# Fitting a nanobody to the strands of YabP

The starting design was a 117-residue nanobody that sat against the strands of the bacterial spore protein YabP, touching them with its CDR loops and part of its framework.

Target sequence: MQPNSSSTRHTLSLTGRERAVVTGVSDVDSFNEQLVVLLTDLGQMTITGTGLHVENLNLKEGQLVVEGEIATVEYSGRAKKEGGVFRRLFQ

Starting nanobody: EVQLVESGGGLVQPGGSLTLSCAASGFTVSTYLMAWYRQAPGKKRELVAYILRDGDTGYMKSVKGRFTISRDNAKNSVYLQMNSLRAEDTAVYYCAALPRGTRTEYWGQGTLVTVSS

Every structure and binding verdict here came from computation, with nothing measured experimentally. Numbering runs sequentially along each chain and follows no antibody scheme.

The nanobody's CDR3 ran along the target from D27 to N32, while CDR2 reached target D29, L35, Q44, T46, E74 and S76. In CDR1, L33 rested on target L35 and V37, and framework residues met target N32, Q34 and T48. Each candidate was made from the best design so far, called the parent sequence, and compared with it.

## CDR3 and the acidic patch

The first candidate, R to N at position 100, underperformed in silico. Binder R100 had formed salt bridges with target D27 and D29, whereas asparagine only lay against D29. A short, neutral side chain was probably a poor partner for this acidic patch.

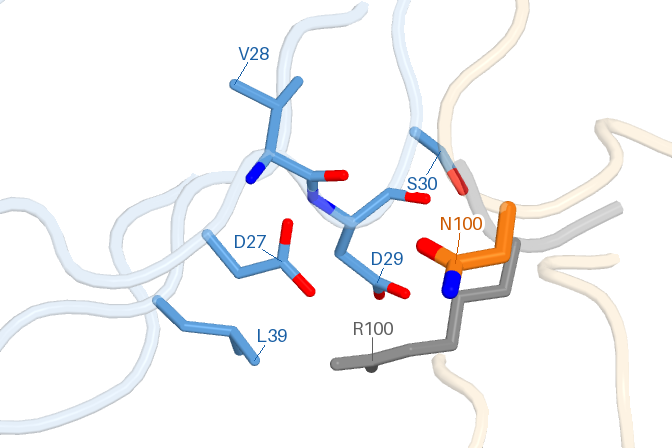
R to N at position 100 beside target D27 and D29, with the old side chain gray, the new one orange and target residues blue. Each close-up shows one of several predicted models, with close polar atoms joined by dashes; the text goes by what most predictions agree on, which may be fewer bonds.

Changing R to K at position 100 was predicted to be neutral. Lysine kept the salt bridge to target D27 and still touched D29, suggesting that a long, positive side chain mattered more than arginine itself. The parent sequence retained R100.

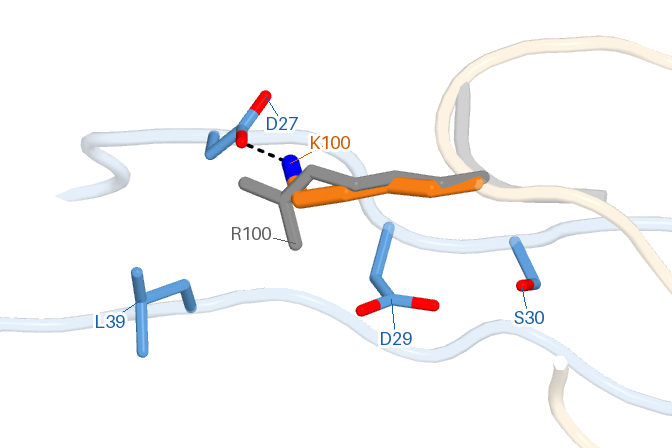
R to K at position 100, with target D27, D29 and S30.

## CDR2 and CDR3 across the strands

With Y to M at position 50, the nanobody was about as likely to bind, by the model. Tyrosine had covered target L35 and T46 and hydrogen-bonded to E74. Methionine met target F31 and V54 in a different pose, so the tie said little about whether it could do tyrosine's job. Binder Y50 stayed.

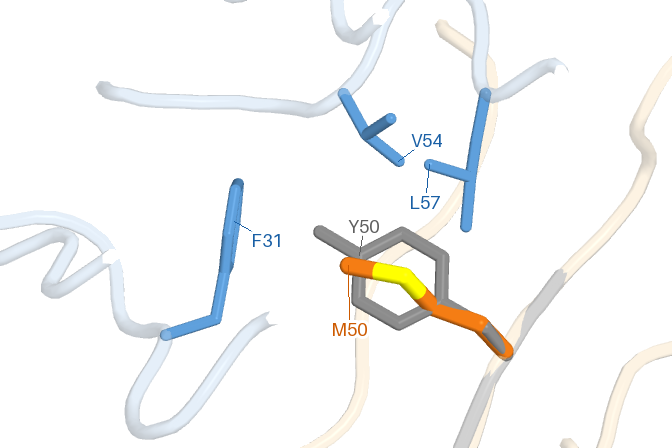
Y to M at position 50 near target F31, V54 and L57, with the old binder laid onto the new pose.

The substitution E to Q at position 105 left the modelled interaction about as strong and was not adopted. Both side chains lay against target N32 and hydrogen-bonded to it, which implied that the negative charge was dispensable. Binder L47 added packing against target Q34 and L35, without evident benefit.

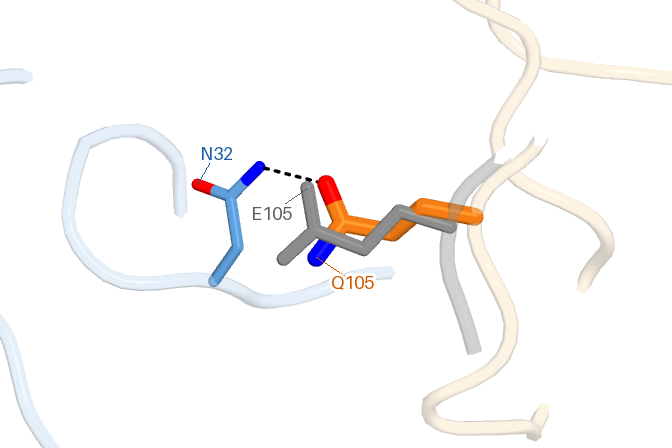
E to Q at position 105, next to target N32.

In CDR2, L to I at position 52 was inferior by the score. Leucine had only grazed target V37, Q44, T46 and S76, yet with its isomer the nanobody could not be placed reliably. Branching nearer the backbone may have been awkward, but the contacts did not explain the result.

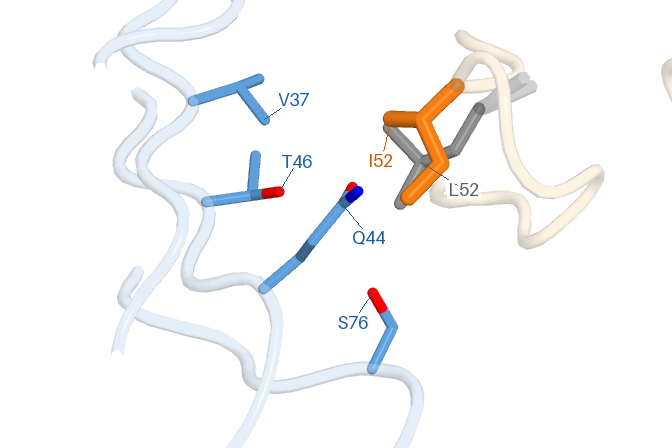
L to I at position 52, among target V37, Q44, T46 and S76.

The next candidate, L to Y at position 52, weakened the modelled interaction. Tyrosine made fuller contact with target V37, Q44 and S76 and hydrogen-bonded to T46, and binder L47 and Y50 gained packing too. However, binder D54 lost its hydrogen bond to target Q44, and binder D56 came off target S76. The ring may have made room for itself at its neighbours' expense.

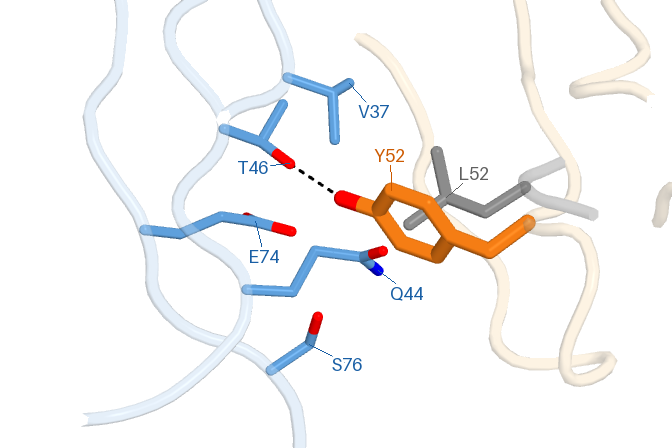
L to Y at position 52, with target V37, Q44, T46 and S76.

Changing D to Y at position 56 was predicted to be beneficial. Aspartate had rested against target S76; tyrosine kept that contact and added a hydrogen bond to target E74, while binder L47 gained packing on target Q34. Longer reach and the removal of a negative charge near a glutamate could both have helped. This candidate became the parent sequence.

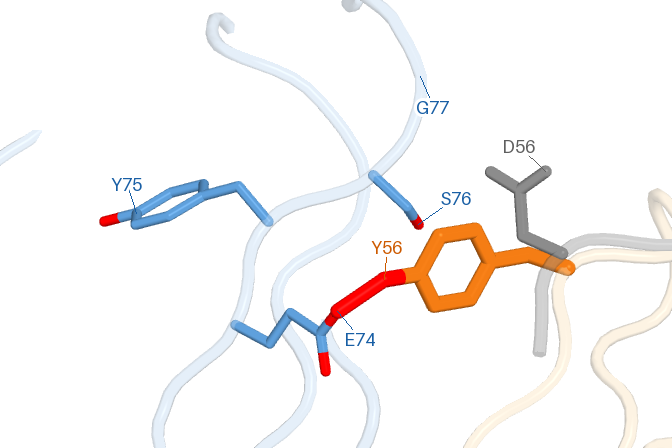
D to Y at position 56, alongside target E74, Y75 and S76.

## Polar contacts and the hydrophobic patch

One candidate combined R to L at position 53, D to N at position 54 and R to F at position 100, and it was far less likely to bind, by the model. In the parent sequence, these residues had made a salt bridge to target D29, a hydrogen bond to Q44 and a salt bridge to D27, respectively. No dependable pose remained. Losing both positive charges at the acidic patch was a plausible cause, though no substitution was isolated.

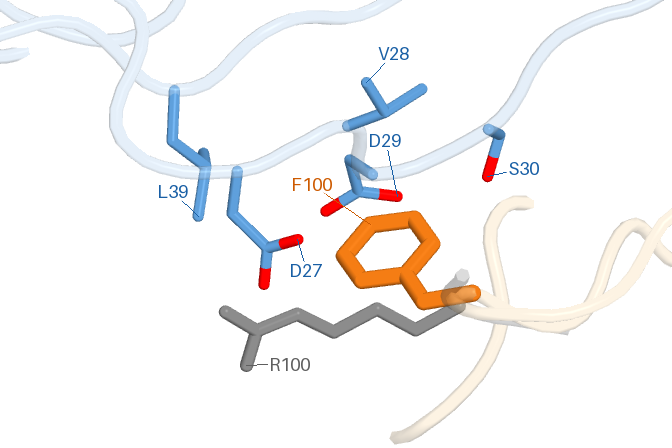
R to F at position 100 near target D27 and D29, with the variant laid onto the earlier design's pose.

In CDR1, L to Y at position 33 was predicted to be strongly deleterious. Leucine had nestled against target S30, L35 and V37, and with tyrosine the binder's placement became uncertain. A bulky ring with a polar tip may not have fitted this largely hydrophobic spot.

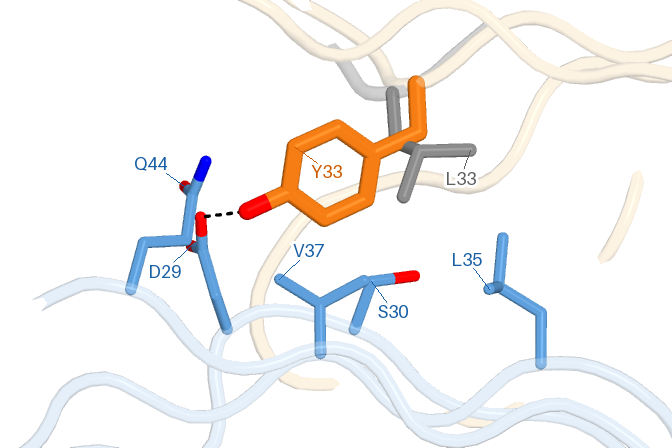
L to Y at position 33, facing target S30, L35 and V37.

Together, D to N at position 54, R to K at position 100 and E to D at position 105 underperformed in silico. Binder N54 lost the hydrogen bond to target Q44, while lysine preserved the salt bridge to target D27. The shorter binder D105 still hydrogen-bonded to target N32 but no longer packed against it. Since lysine alone had been neutral earlier, the other substitutions were the likelier causes.

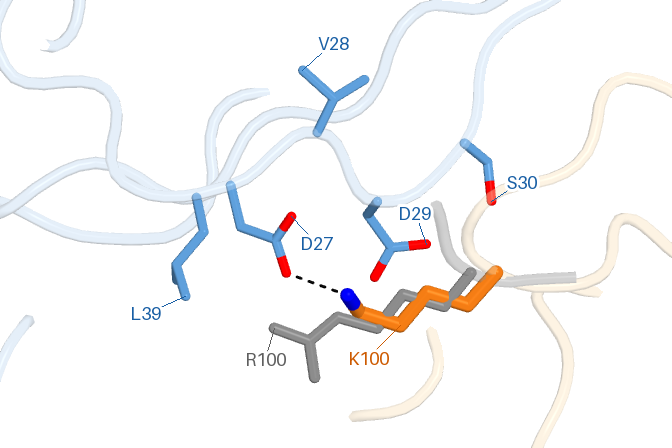
R to K at position 100, shown with target D27, D29 and L39.

The modelled interaction got weaker with Y to D at position 56, P to A at position 99 and E to S at position 105. Binder D56 stayed on target S76 but exchanged the hydrogen bond to target E74 for one to the backbone of G77. Alanine, like proline, only skimmed target D29 and S30, and serine lost the hold on target N32. Shortening the side chain at either 56 or 105 could have accounted for the decline.

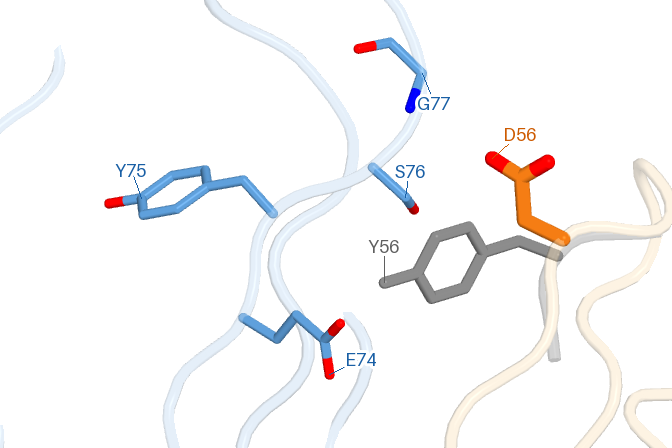
Y to D at position 56, near target E74, S76 and G77.

A candidate carrying L to F at position 52 was far inferior by the score. Leucine's light contact with target V37, Q44, T46 and S76 gave way to a complex with no trustworthy arrangement. Taken with the tyrosine result, this suggested that the position accommodated rings poorly.

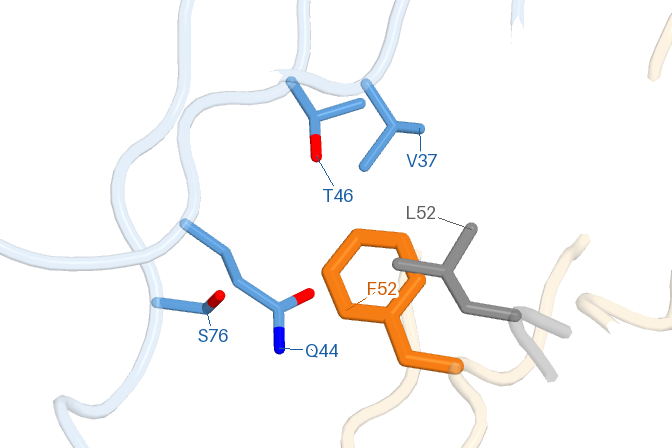
L to F at position 52, beside target V37, Q44, T46 and S76.

The combination of L to V at position 33, L to H at position 98 and R to V at position 103 outperformed the parent sequence in silico, and all three were carried forward. Binder V33 only brushed target D29, S30 and L35, where leucine had packed against S30, L35 and V37. Binder H98 gave up packing and a backbone hydrogen bond with target S30, staying just in touch with S30 and N32.

Binder V103 lay on target F31 as arginine had, and binder Y37 lost its packing on target Q34. Valine may have been a better partner for the phenyl ring, but the thinner contacts did not explain the gain, and no single substitution could be credited.

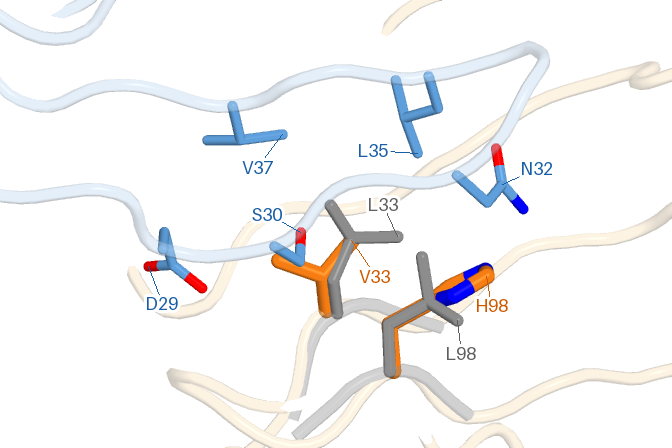
L to V at position 33 and L to H at position 98, with target S30, N32, L35 and V37.

## CDR2 and its neighbouring loops

Substituting D to S at position 54 made binding less likely, by the model. Aspartate's hydrogen bond to target Q44 was replaced by glancing contact with Q44 and Q91, although binder Y37 regained its packing on target Q34. Asparagine had also lost this bond, so the carboxylate seemed the better acceptor for the glutamine amide.

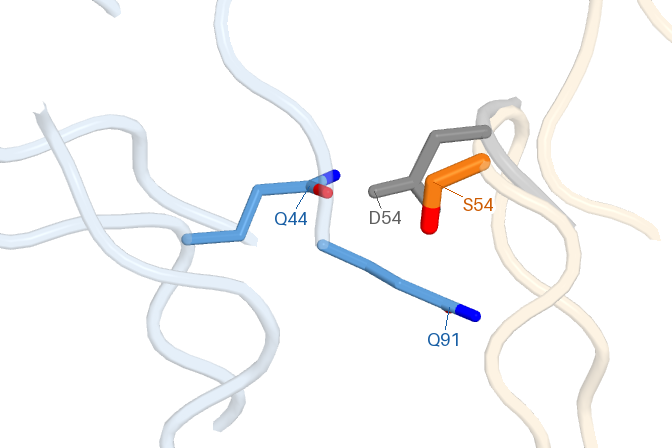
D to S at position 54, with target Q44 and Q91.

The candidate with V to G at position 33, Y to L at position 56 and V to T at position 103 underperformed badly in silico. It had no reliable pose from which to read contacts. Leucine lacked the hydroxyl that had reached target E74, threonine added polarity where valine had met target F31, and glycine may have loosened CDR1. Any of these could have contributed.

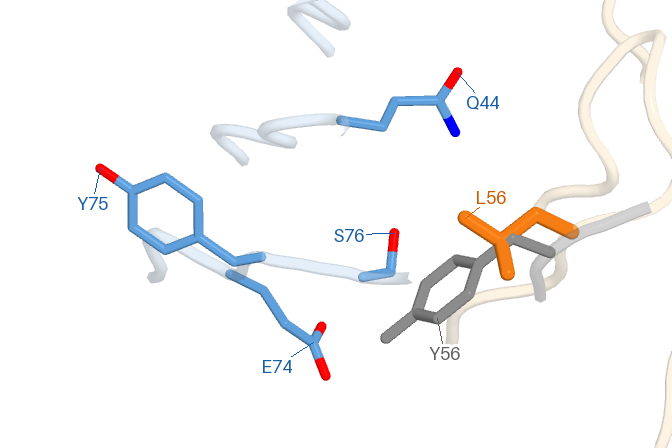
Y to L at position 56, near target Q44, E74 and S76.

Combining Y to A at position 50, L to I at position 52 and E to D at position 105 made the modelled interaction much weaker, with no clear docking position. Alanine removed the side chain that had spanned target L35, T46 and E74. Binder L52, which by now rested on target V37, had already tolerated isoleucine poorly, and aspartate shortened the reach toward target N32. Their shares of the loss could not be separated.

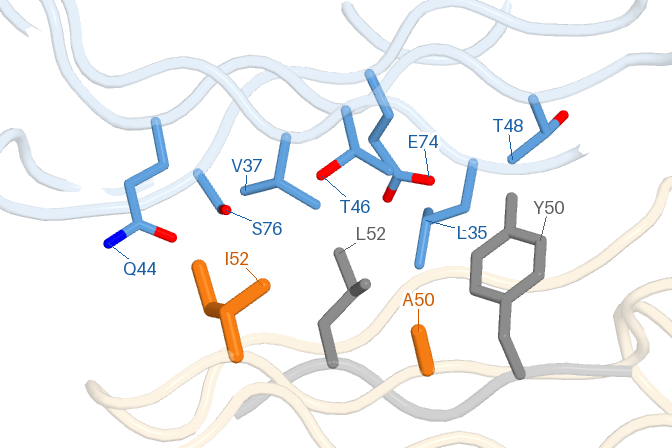
L to I at position 52 and Y to A at position 50, with target L35, V37, T46 and E74.

Another set, Y to E at position 50, Y to K at position 56 and G to R at position 101, was predicted to be highly deleterious. It removed both tyrosines that had hydrogen-bonded to target E74 and put a large side chain where glycine had paired backbone to backbone with target D29. Lost aromatic packing and crowding were both plausible, but the pose was too uncertain to tell.

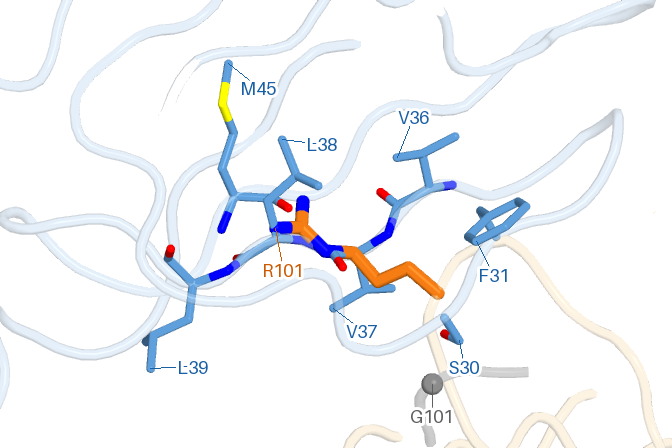
G to R at position 101 near target S30, F31 and V37, with the variant laid onto the earlier design's pose.

With L to S at position 52, the nanobody was much less likely to bind, by the model. Serine gave up leucine's packing on target V37 and scarcely reached Q44. Binder D54 also lost its hydrogen bond to target Q44, and binder M60 left target T48. Leucine may have acted as a well-shaped spacer that kept other contacts aligned.

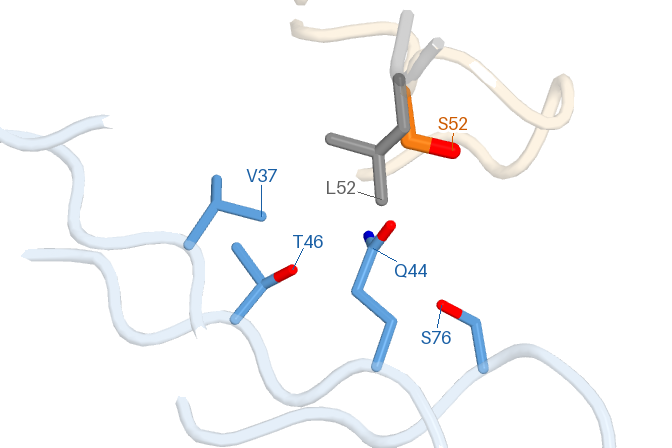
L to S at position 52, among target V37, Q44, T46 and S76.

## The whole interface

The best design overall carried L to V at position 33, D to Y at position 56, L to H at position 98 and R to V at position 103. It was far superior to the start by the score, and its interface was predicted with moderate confidence.

Final nanobody: EVQLVESGGGLVQPGGSLTLSCAASGFTVSTYVMAWYRQAPGKKRELVAYILRDGYTGYMKSVKGRFTISRDNAKNSVYLQMNSLRAEDTAVYYCAAHPRGTVTEYWGQGTLVTVSS

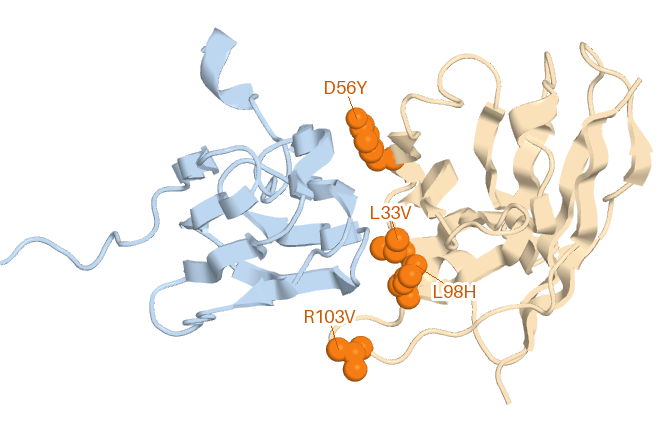
The final complex, with the target pale blue, the binder pale orange and side chains that differ from the start as orange spheres.

Against YabP, the predictions favored positive charge facing target D27 and D29, supplied by binder R53 and by arginine or lysine at position 100, with binder G101 pairing through its backbone. In CDR2 they favored tyrosines at 50 and 56 to reach target E74, aspartate at 54 for target Q44, and leucine at 52 over target V37. Glutamate or glutamine at 105 suited target N32. Binder V33, H98 and V103 were favored as a group, with V103 on target F31. Framework residues Y37, R45, L47 and M60 completed the interface around target N32, Q34, L35 and T48, but were never varied.

The predictions argued against removing the positive charge at binder position 100, placing tyrosine at 33, or giving up the hydrogen bonds made by 54 and 56. They also argued for leaving binder L52 alone: although it made little contact, smaller, aromatic and differently branched replacements all fared worse.